The binder covers a surface of the SLAP domain-containing protein from Gracilibacillus made of several strands, their neighboring loops and an adjoining helical patch.

Target sequence: MMQQLIFENAWDHTISDNDRKRIEQLFEETKTSASDGVLFTTIQVASNHRNDLLVTSLIHNFGESSADLTNASVQLVDKNNEDIATLQLQDDRLHMPAATSMPWTFIFPELGNKEQPDTNRTVLLSIKKSTH

Starting sequence of the 87-residue minibinder: GSYPLPPVEVKTPSGKTLTFKGEALFDTPQVQEYKMEVTLSNGKKKEAILEYQEIGPDEYKLYMDLDEDDPDFEEILEAFIEFLKQQ

Co-folded model of the target and the binder:
Amino acid sequence: MMQQLIFENAWDHTISDNDRKRIEQLFEETKTSASDGVLFTTIQVASNHRNDLLVTSLIHNFGESSADLTNASVQLVDKNNEDIATLQLQDDRLHMPAATSMPWTFIFPELGNKEQPDTNRTVLLSIKKSTH
Amino acid sequence: GSYPLPPVEVKTPSGKTLTFKGEALFDTPQVQEYKMEVTLSNGKKKEAILEYQEIGPDEYKLYMDLDEDDPDFEEILEAFIEFLKQQ
């Protein structure tokens, strides 16, 4: 099954040509990076003027079946795999067809760097696995 | 990344014409943030950071780094809504 890049409707209508090309290039570089599972590739990290951390990522469903992320929890970790935060998703648009990748921006309140933007901060997203 | 925007003229429902000139600091459907020089209808210029956050399929929040008692707050807010419709 060949991985496909999709854009949710709002992304498809509003994304600039430059950002689309950048995302398409990142997808081509990562579309075979795994054989199964839901994984993330970070596109960019920033802080807004209210000091929220903004993480734009490709969400990859490398699986052969759809993935339901509409109520999933995602973990934000640093480069040393240390847990920074957990975000509870609640969005009906986060249903991933099999073998698809889709960009999305996640907002982590109050986790920005108040003194400098976090544009170079290395963070990763992962699906929070059940520990029970 | 950030990028400069061409100047954009918007006309508000109240009949005022404003111009936005500046740059997009962050531009995804979930978050759009701009650093703008706003030329108000009376020709006054004001800098503001203007932000849109999507909080659901049909819900959003707008933020501006202006005090809510700023006399220009309502005019800029009305125009920012029109600006977003054009994007």

All structures and outcomes here are computer predictions, not measurements. Mutations are always in the binder, and each variant is built on and compared with the incumbent, the best design so far.

## Position 49

Problem: If we swap in I49->F, does the binder's predicted hold on the target change?

Solution: Yes, it holds on better, and this variant becomes the incumbent. Both side chains rest against target H49 from a binder strand, but an aromatic ring probably offers the histidine a broader face. Binder E33 also settles against that histidine, while binder E51 loses its hydrogen bond to it.

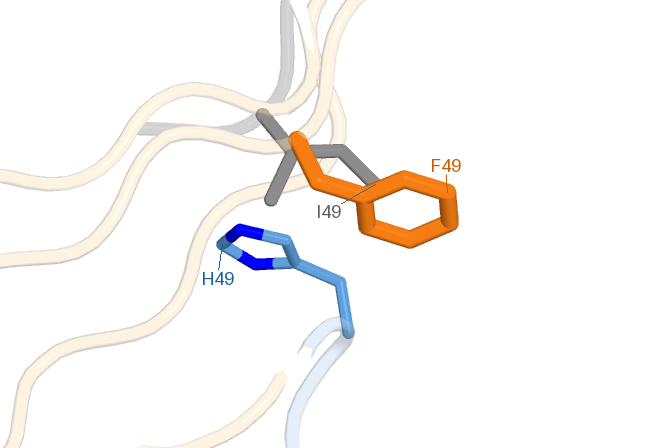
I49->F beside target H49, with the old side chain gray, the new one orange and target residues blue. Throughout, dashed lines are the polar contacts of just the one model drawn; the text follows the consensus of the predictions, so the two can differ.

## Positions 30, 54 and 55

Problem: Is predicted binding increased, decreased or unchanged by Q30->N, E54->Q and I55->V together?

Solution: Increased, and all three carry forward. In its loop, binder N30 keeps the glutamine's contacts with target W104 and T105 but drops the hydrogen bond to target W11. Binder Q54 trades a salt bridge with target R93 for hydrogen bonds and packing, while binder V55 only grazes that loop. Binder D27 gains a bond to target W11. No single mutation can take the credit.

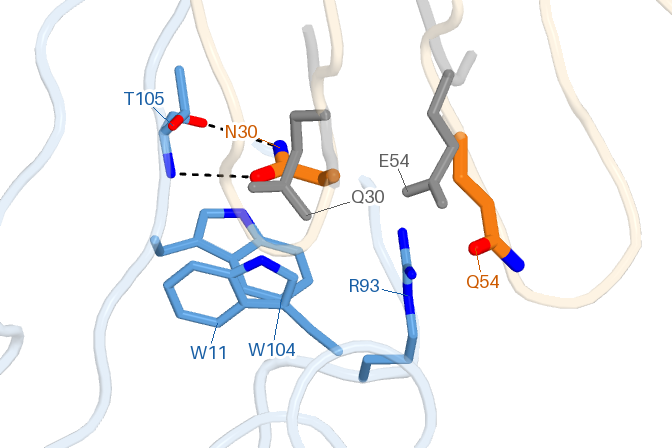
Q30->N and E54->Q with target W11, R93, W104 and T105.

## Positions 27, 29 and 51

Problem: In which direction do D27->G, P29->K and E51->L push predicted binding?

Solution: Sharply downward, with no reliable placement of the binder. In the incumbent, binder D27 hydrogen-bonds to target W11, binder P29 nestles against target W11, P103 and W104, and binder E51 engages target N48 and R50. Lost polar partners or a floppier backbone could be responsible, but the effects cannot be separated.

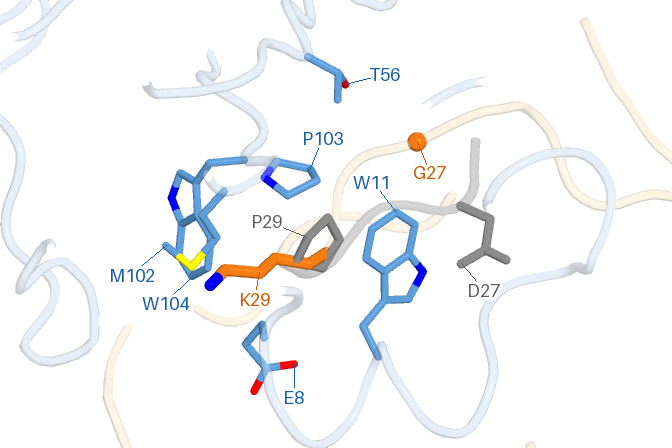
P29->K and D27->G, laid onto the incumbent's pose, near target E8, W11, P103 and W104.

## Position 26

Problem: Could F26->Y give the binder a tighter predicted hold?

Solution: No, the hold stays similar, so F26 remains. Either ring lies across target Q44, A46 and L54. Tyrosine also touches target T105 and hydrogen-bonds to target T56, with no net benefit. Nearby, binder residues 28 to 30 gain contacts with target A10 and W11, while binder G1 and D27 lose hydrogen bonds.

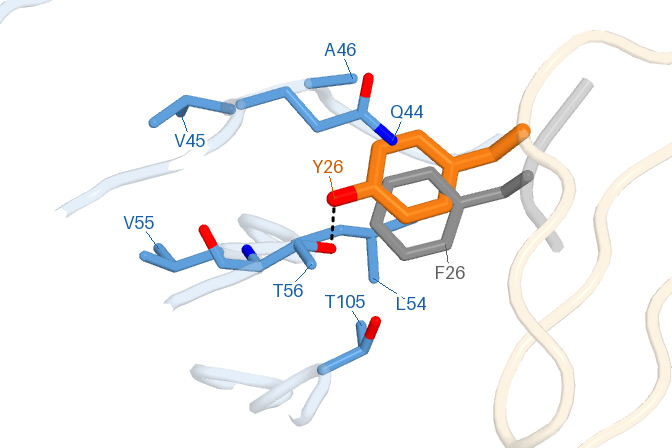
F26->Y among target Q44, A46, L54, T56 and T105.

## Position 56

Problem: Does G56->E improve or worsen predicted binding?

Solution: Neither; it looks neutral and is not kept. The glycine scarcely reaches the target. Glutamate bonds to the backbone of target D92 but brings its negative charge near target D91 and D92, so attraction and repulsion may cancel.

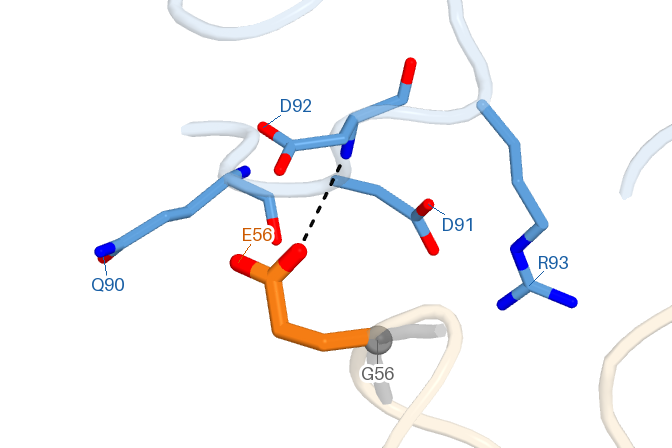
G56->E beside target Q90, D91, D92 and R93.

## Position 51

Problem: Can you tell me whether predicted binding gets worse or better with E51->H?

Solution: Worse, most likely. The binder's glutamate reaches from its strand to hydrogen-bond with target N48 and form a salt bridge with target R50. Histidine only brushes target R50 and I107, which suggests that the acid matters here.

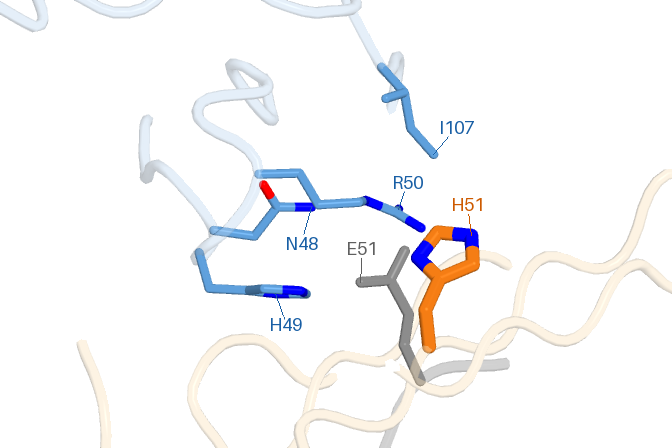
E51->H near target N48, H49, R50 and I107.

## Position 65

Problem: With D65->F swapped in, is the binder expected to hold on any differently?

Solution: Yes, it loses hold. The aspartate sits in a binder loop against target H49, and phenylalanine touches both that histidine and target R50. Despite the added contact, a bulky nonpolar ring may suit this basic patch less than a small acid.

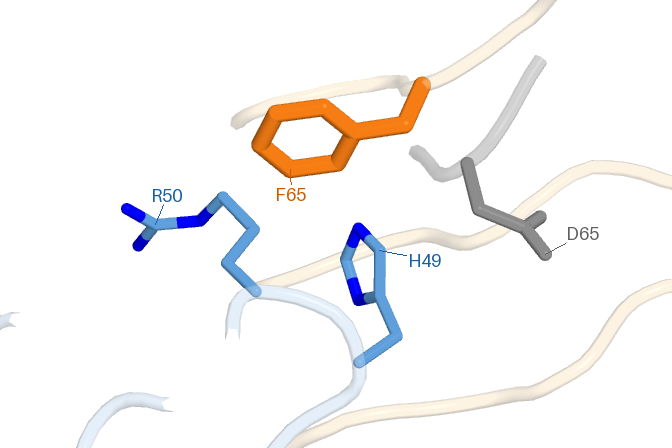
D65->F next to target H49 and R50.

## Position 30

Problem: How would you classify the effect of N30->A on predicted binding?

Solution: Greatly decreased. The asparagine lies against target W104 and T105 and hydrogen-bonds to the latter's backbone. Alanine has no amide and only skims target W11 and T105, so the binder's loop appears to lose an anchor.

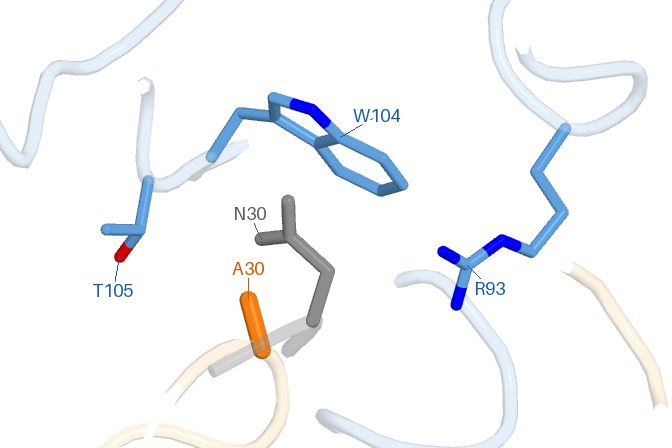
N30->A with target R93, W104 and T105.

## Position 1

Problem: Which way does G1->P push predicted binding?

Solution: Nowhere; it stays put, and the incumbent stands. Glycine's backbone hydrogen bond to target D19 gives way to proline leaning on target R22. The binder's tip seems to depend on neither contact in particular.

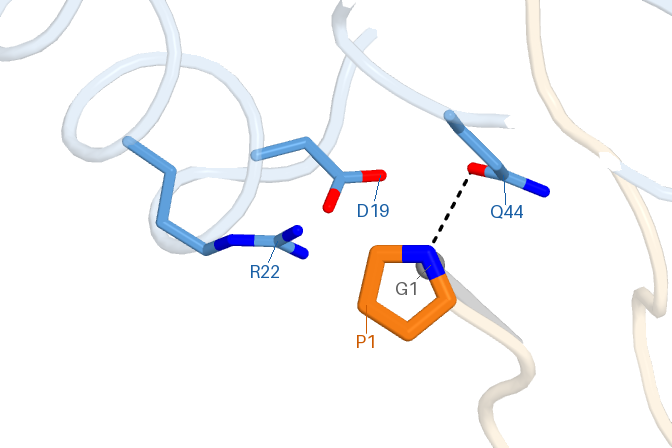
G1->P near target D19, R22 and Q44.

## Position 33

Problem: Could E33->M tighten the predicted hold?

Solution: No, it loosens it. From a binder strand, glutamate hydrogen-bonds to both the side chain and backbone of target H49. Methionine instead lies along target S47, N48 and L54, and this packing apparently cannot replace those bonds.

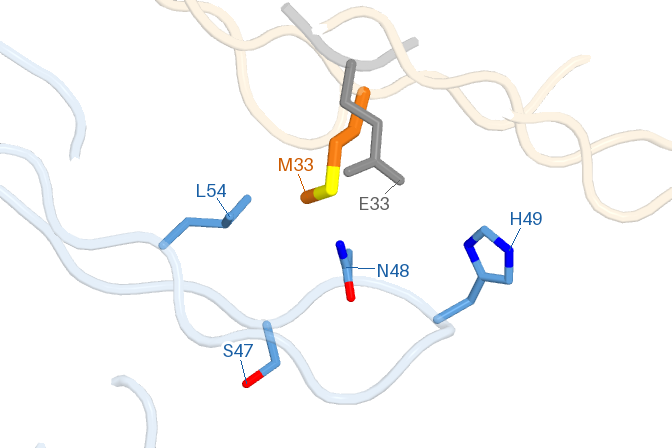
E33->M among target S47, N48, H49 and L54.

## Position 65 again

Problem: Can you tell me whether D65->E improves or worsens predicted binding?

Solution: It worsens it. The charge is unchanged and both acids touch target H49, so the contacts leave the loss unexplained. Since phenylalanine also fares worse, this binder loop may prefer a short side chain.

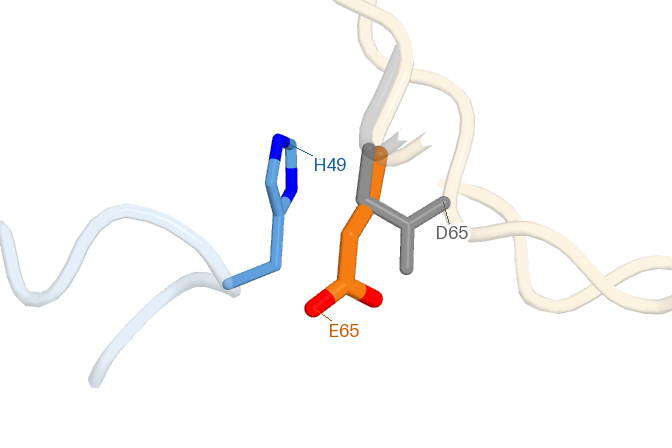
D65->E beside target H49.

## Position 30 again

Problem: Does predicted binding get worse or better with N30->Y?

Solution: Far worse, and the binder no longer finds a dependable pose. Tyrosine may be too large for the asparagine's place beside target W104 and T105. Taken with the alanine result, this points to a need for a mid-sized polar side chain.

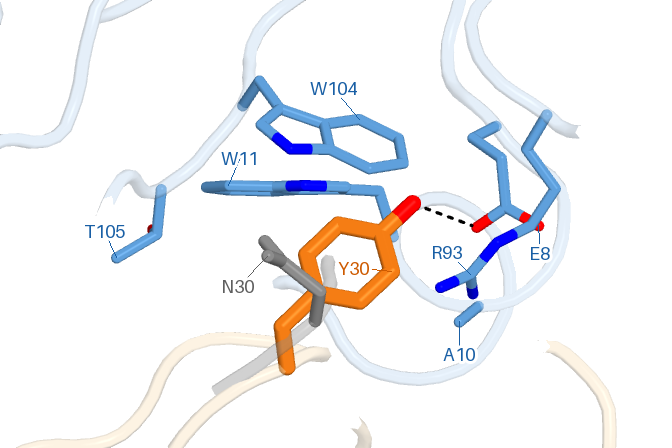
N30->Y near target W11, R93, W104 and T105.

## Position 55

Problem: If we swap in V55->L, does the modelled hold differ?

Solution: Not really; it is much as before, and V55 stays. Both side chains make only glancing contact with target Q90, D91 and R93, so the extra carbon probably has little to act on.

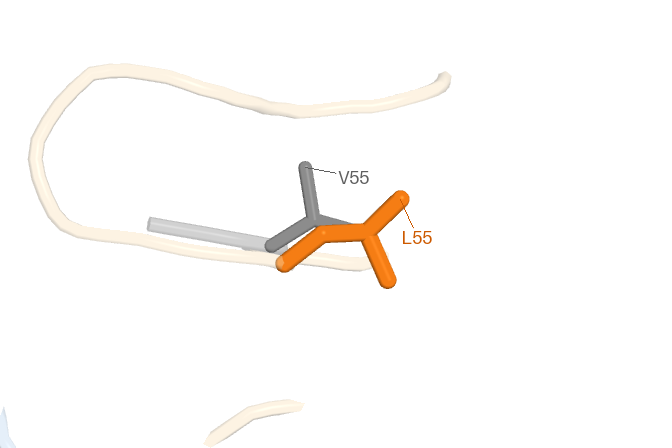
V55->L, with no target residue close enough to be drawn.

## Position 27

Problem: Does D27->N leave predicted binding increased, decreased or unchanged?

Solution: Decreased. Asparagine keeps the aspartate's hydrogen bond to target W11, adds bonds to that residue and to the backbone of target T14, and removes a like charge near target D19. These changes look helpful, so they do not account for the result.

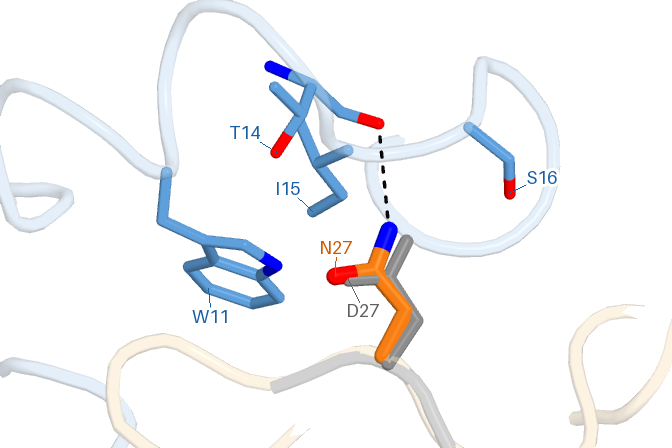
D27->N beside target W11, T14, I15 and S16.

## Position 28

Problem: In which direction does T28->Y move predicted binding?

Solution: Steeply downward. The binder's threonine, on a strand, touches target T56 and hydrogen-bonds to target T105. Tyrosine instead presses on target Q44 and T105, and binder N30 loses its packing against the latter. The ring may crowd a tight space.

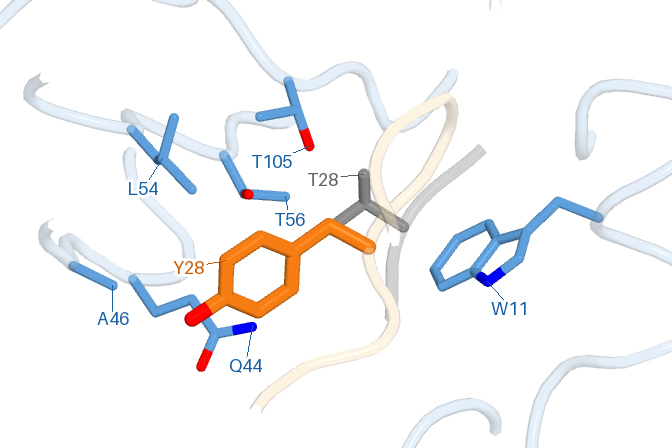
T28->Y among target W11, Q44, T56 and T105.

## Position 28 again

Problem: Could T28->V give a tighter predicted hold?

Solution: Yes, and this variant becomes the incumbent. Valine gives up threonine's hydrogen bond and rests against target Q44 and T105. Binder P29 gains contact with target T56 and a backbone bond to target T105, while binder N30 bonds to target R93. Tyrosine shares valine's partners and also allows that backbone bond, so valine's compact, nonpolar shape is the likelier advantage.

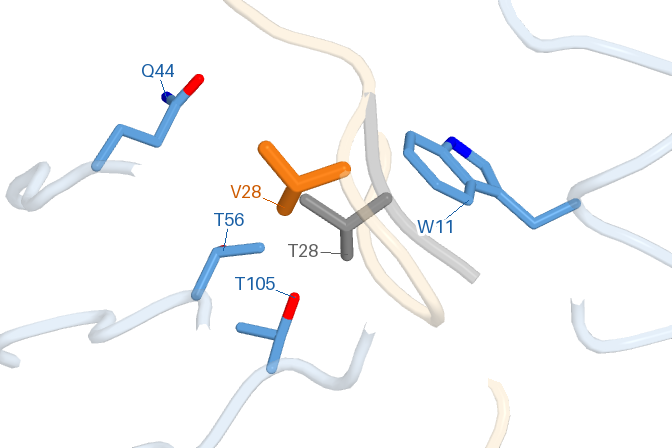
T28->V with target W11, Q44, T56 and T105.

## Position 33 again

Problem: Is E33->S predicted to improve or worsen binding?

Solution: It worsens it greatly. Serine only grazes target N48 and H49, losing the glutamate's hydrogen bonds to the histidine, and binder V28 and V31 lose some packing. Methionine has length and serine has polarity, but this position seems to need both.

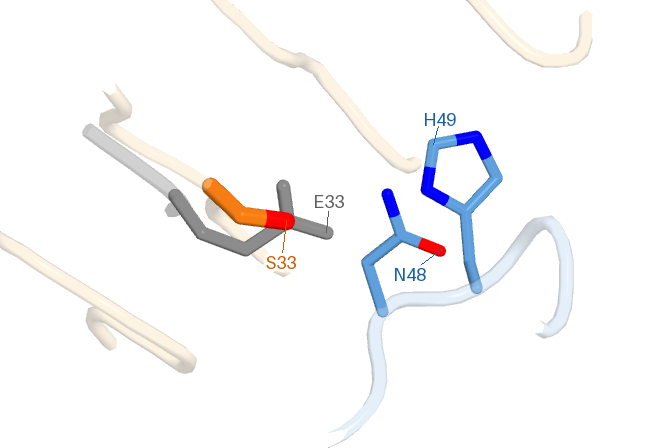
E33->S near target N48 and H49.

## Positions 26, 30 and 49

Problem: Can you tell me whether predicted binding gets worse or better with F26->Q, N30->Q and F49->Y together?

Solution: Much worse, most likely. Binder Q26 bonds to the backbone of target S47 and still touches target L54, but lacks the ring's contacts with target A46 and N48. Binder Q30 trades a bond to target R93 for bonds to target W11 and T105, and binder Y49 stays against target H49. Binder V28 loses its packing. Removing the ring at 26 is a plausible cause, though no variant isolates it.

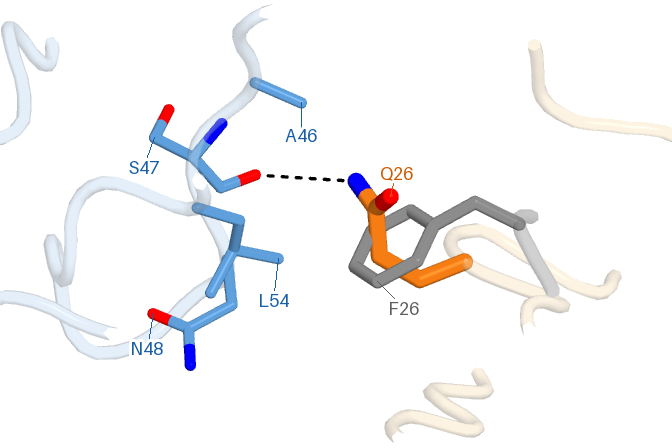
F26->Q among target A46, S47, N48 and L54.

## What the predictions favor

The best design overall carries I49->F, Q30->N, E54->Q, I55->V and T28->V. Its predicted binding is far better than the starting design's, and its interface is modelled with confidence.

Final sequence: GSYPLPPVEVKTPSGKTLTFKGEALFDVPNVQEYKMEVTLSNGKKKEAFLEYQQVGPDEYKLYMDLDEDDPDFEEILEAFIEFLKQQ

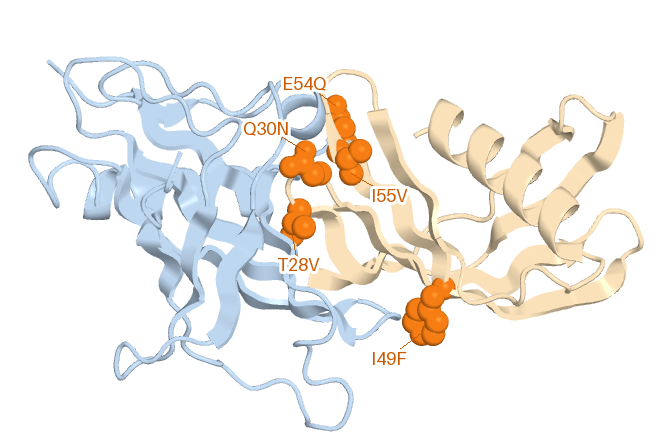
The final complex, with the target pale blue, the binder pale orange and side chains that differ from the start as orange spheres.

Against the target's strands and W11, the predictions favor a closely fitted run of binder residues 26 to 30. Position 26 accepts an aromatic ring over target A46 and L54, position 27 prefers aspartate to asparagine, and position 28 wants a compact nonpolar side chain. Binder P29 sits against target W11 and W104, though it is never changed alone, and position 30 favors a modest amide.

Around target N48, H49 and R50, the predictions favor glutamates at binder 33 and 51, phenylalanine at 49 and aspartate at 65. Binder Q54 meets target R93, but its own contribution is unresolved, and the substitutions tried alone at binder 1, 55 and 56 make little difference.

Avoid large rings at binder 28 and 30, trimming 30 or 33 to a stub, enlarging 65, and removing the acids facing target H49 and R50. On this surface, an extra contact or hydrogen bond does not by itself bring better predicted binding.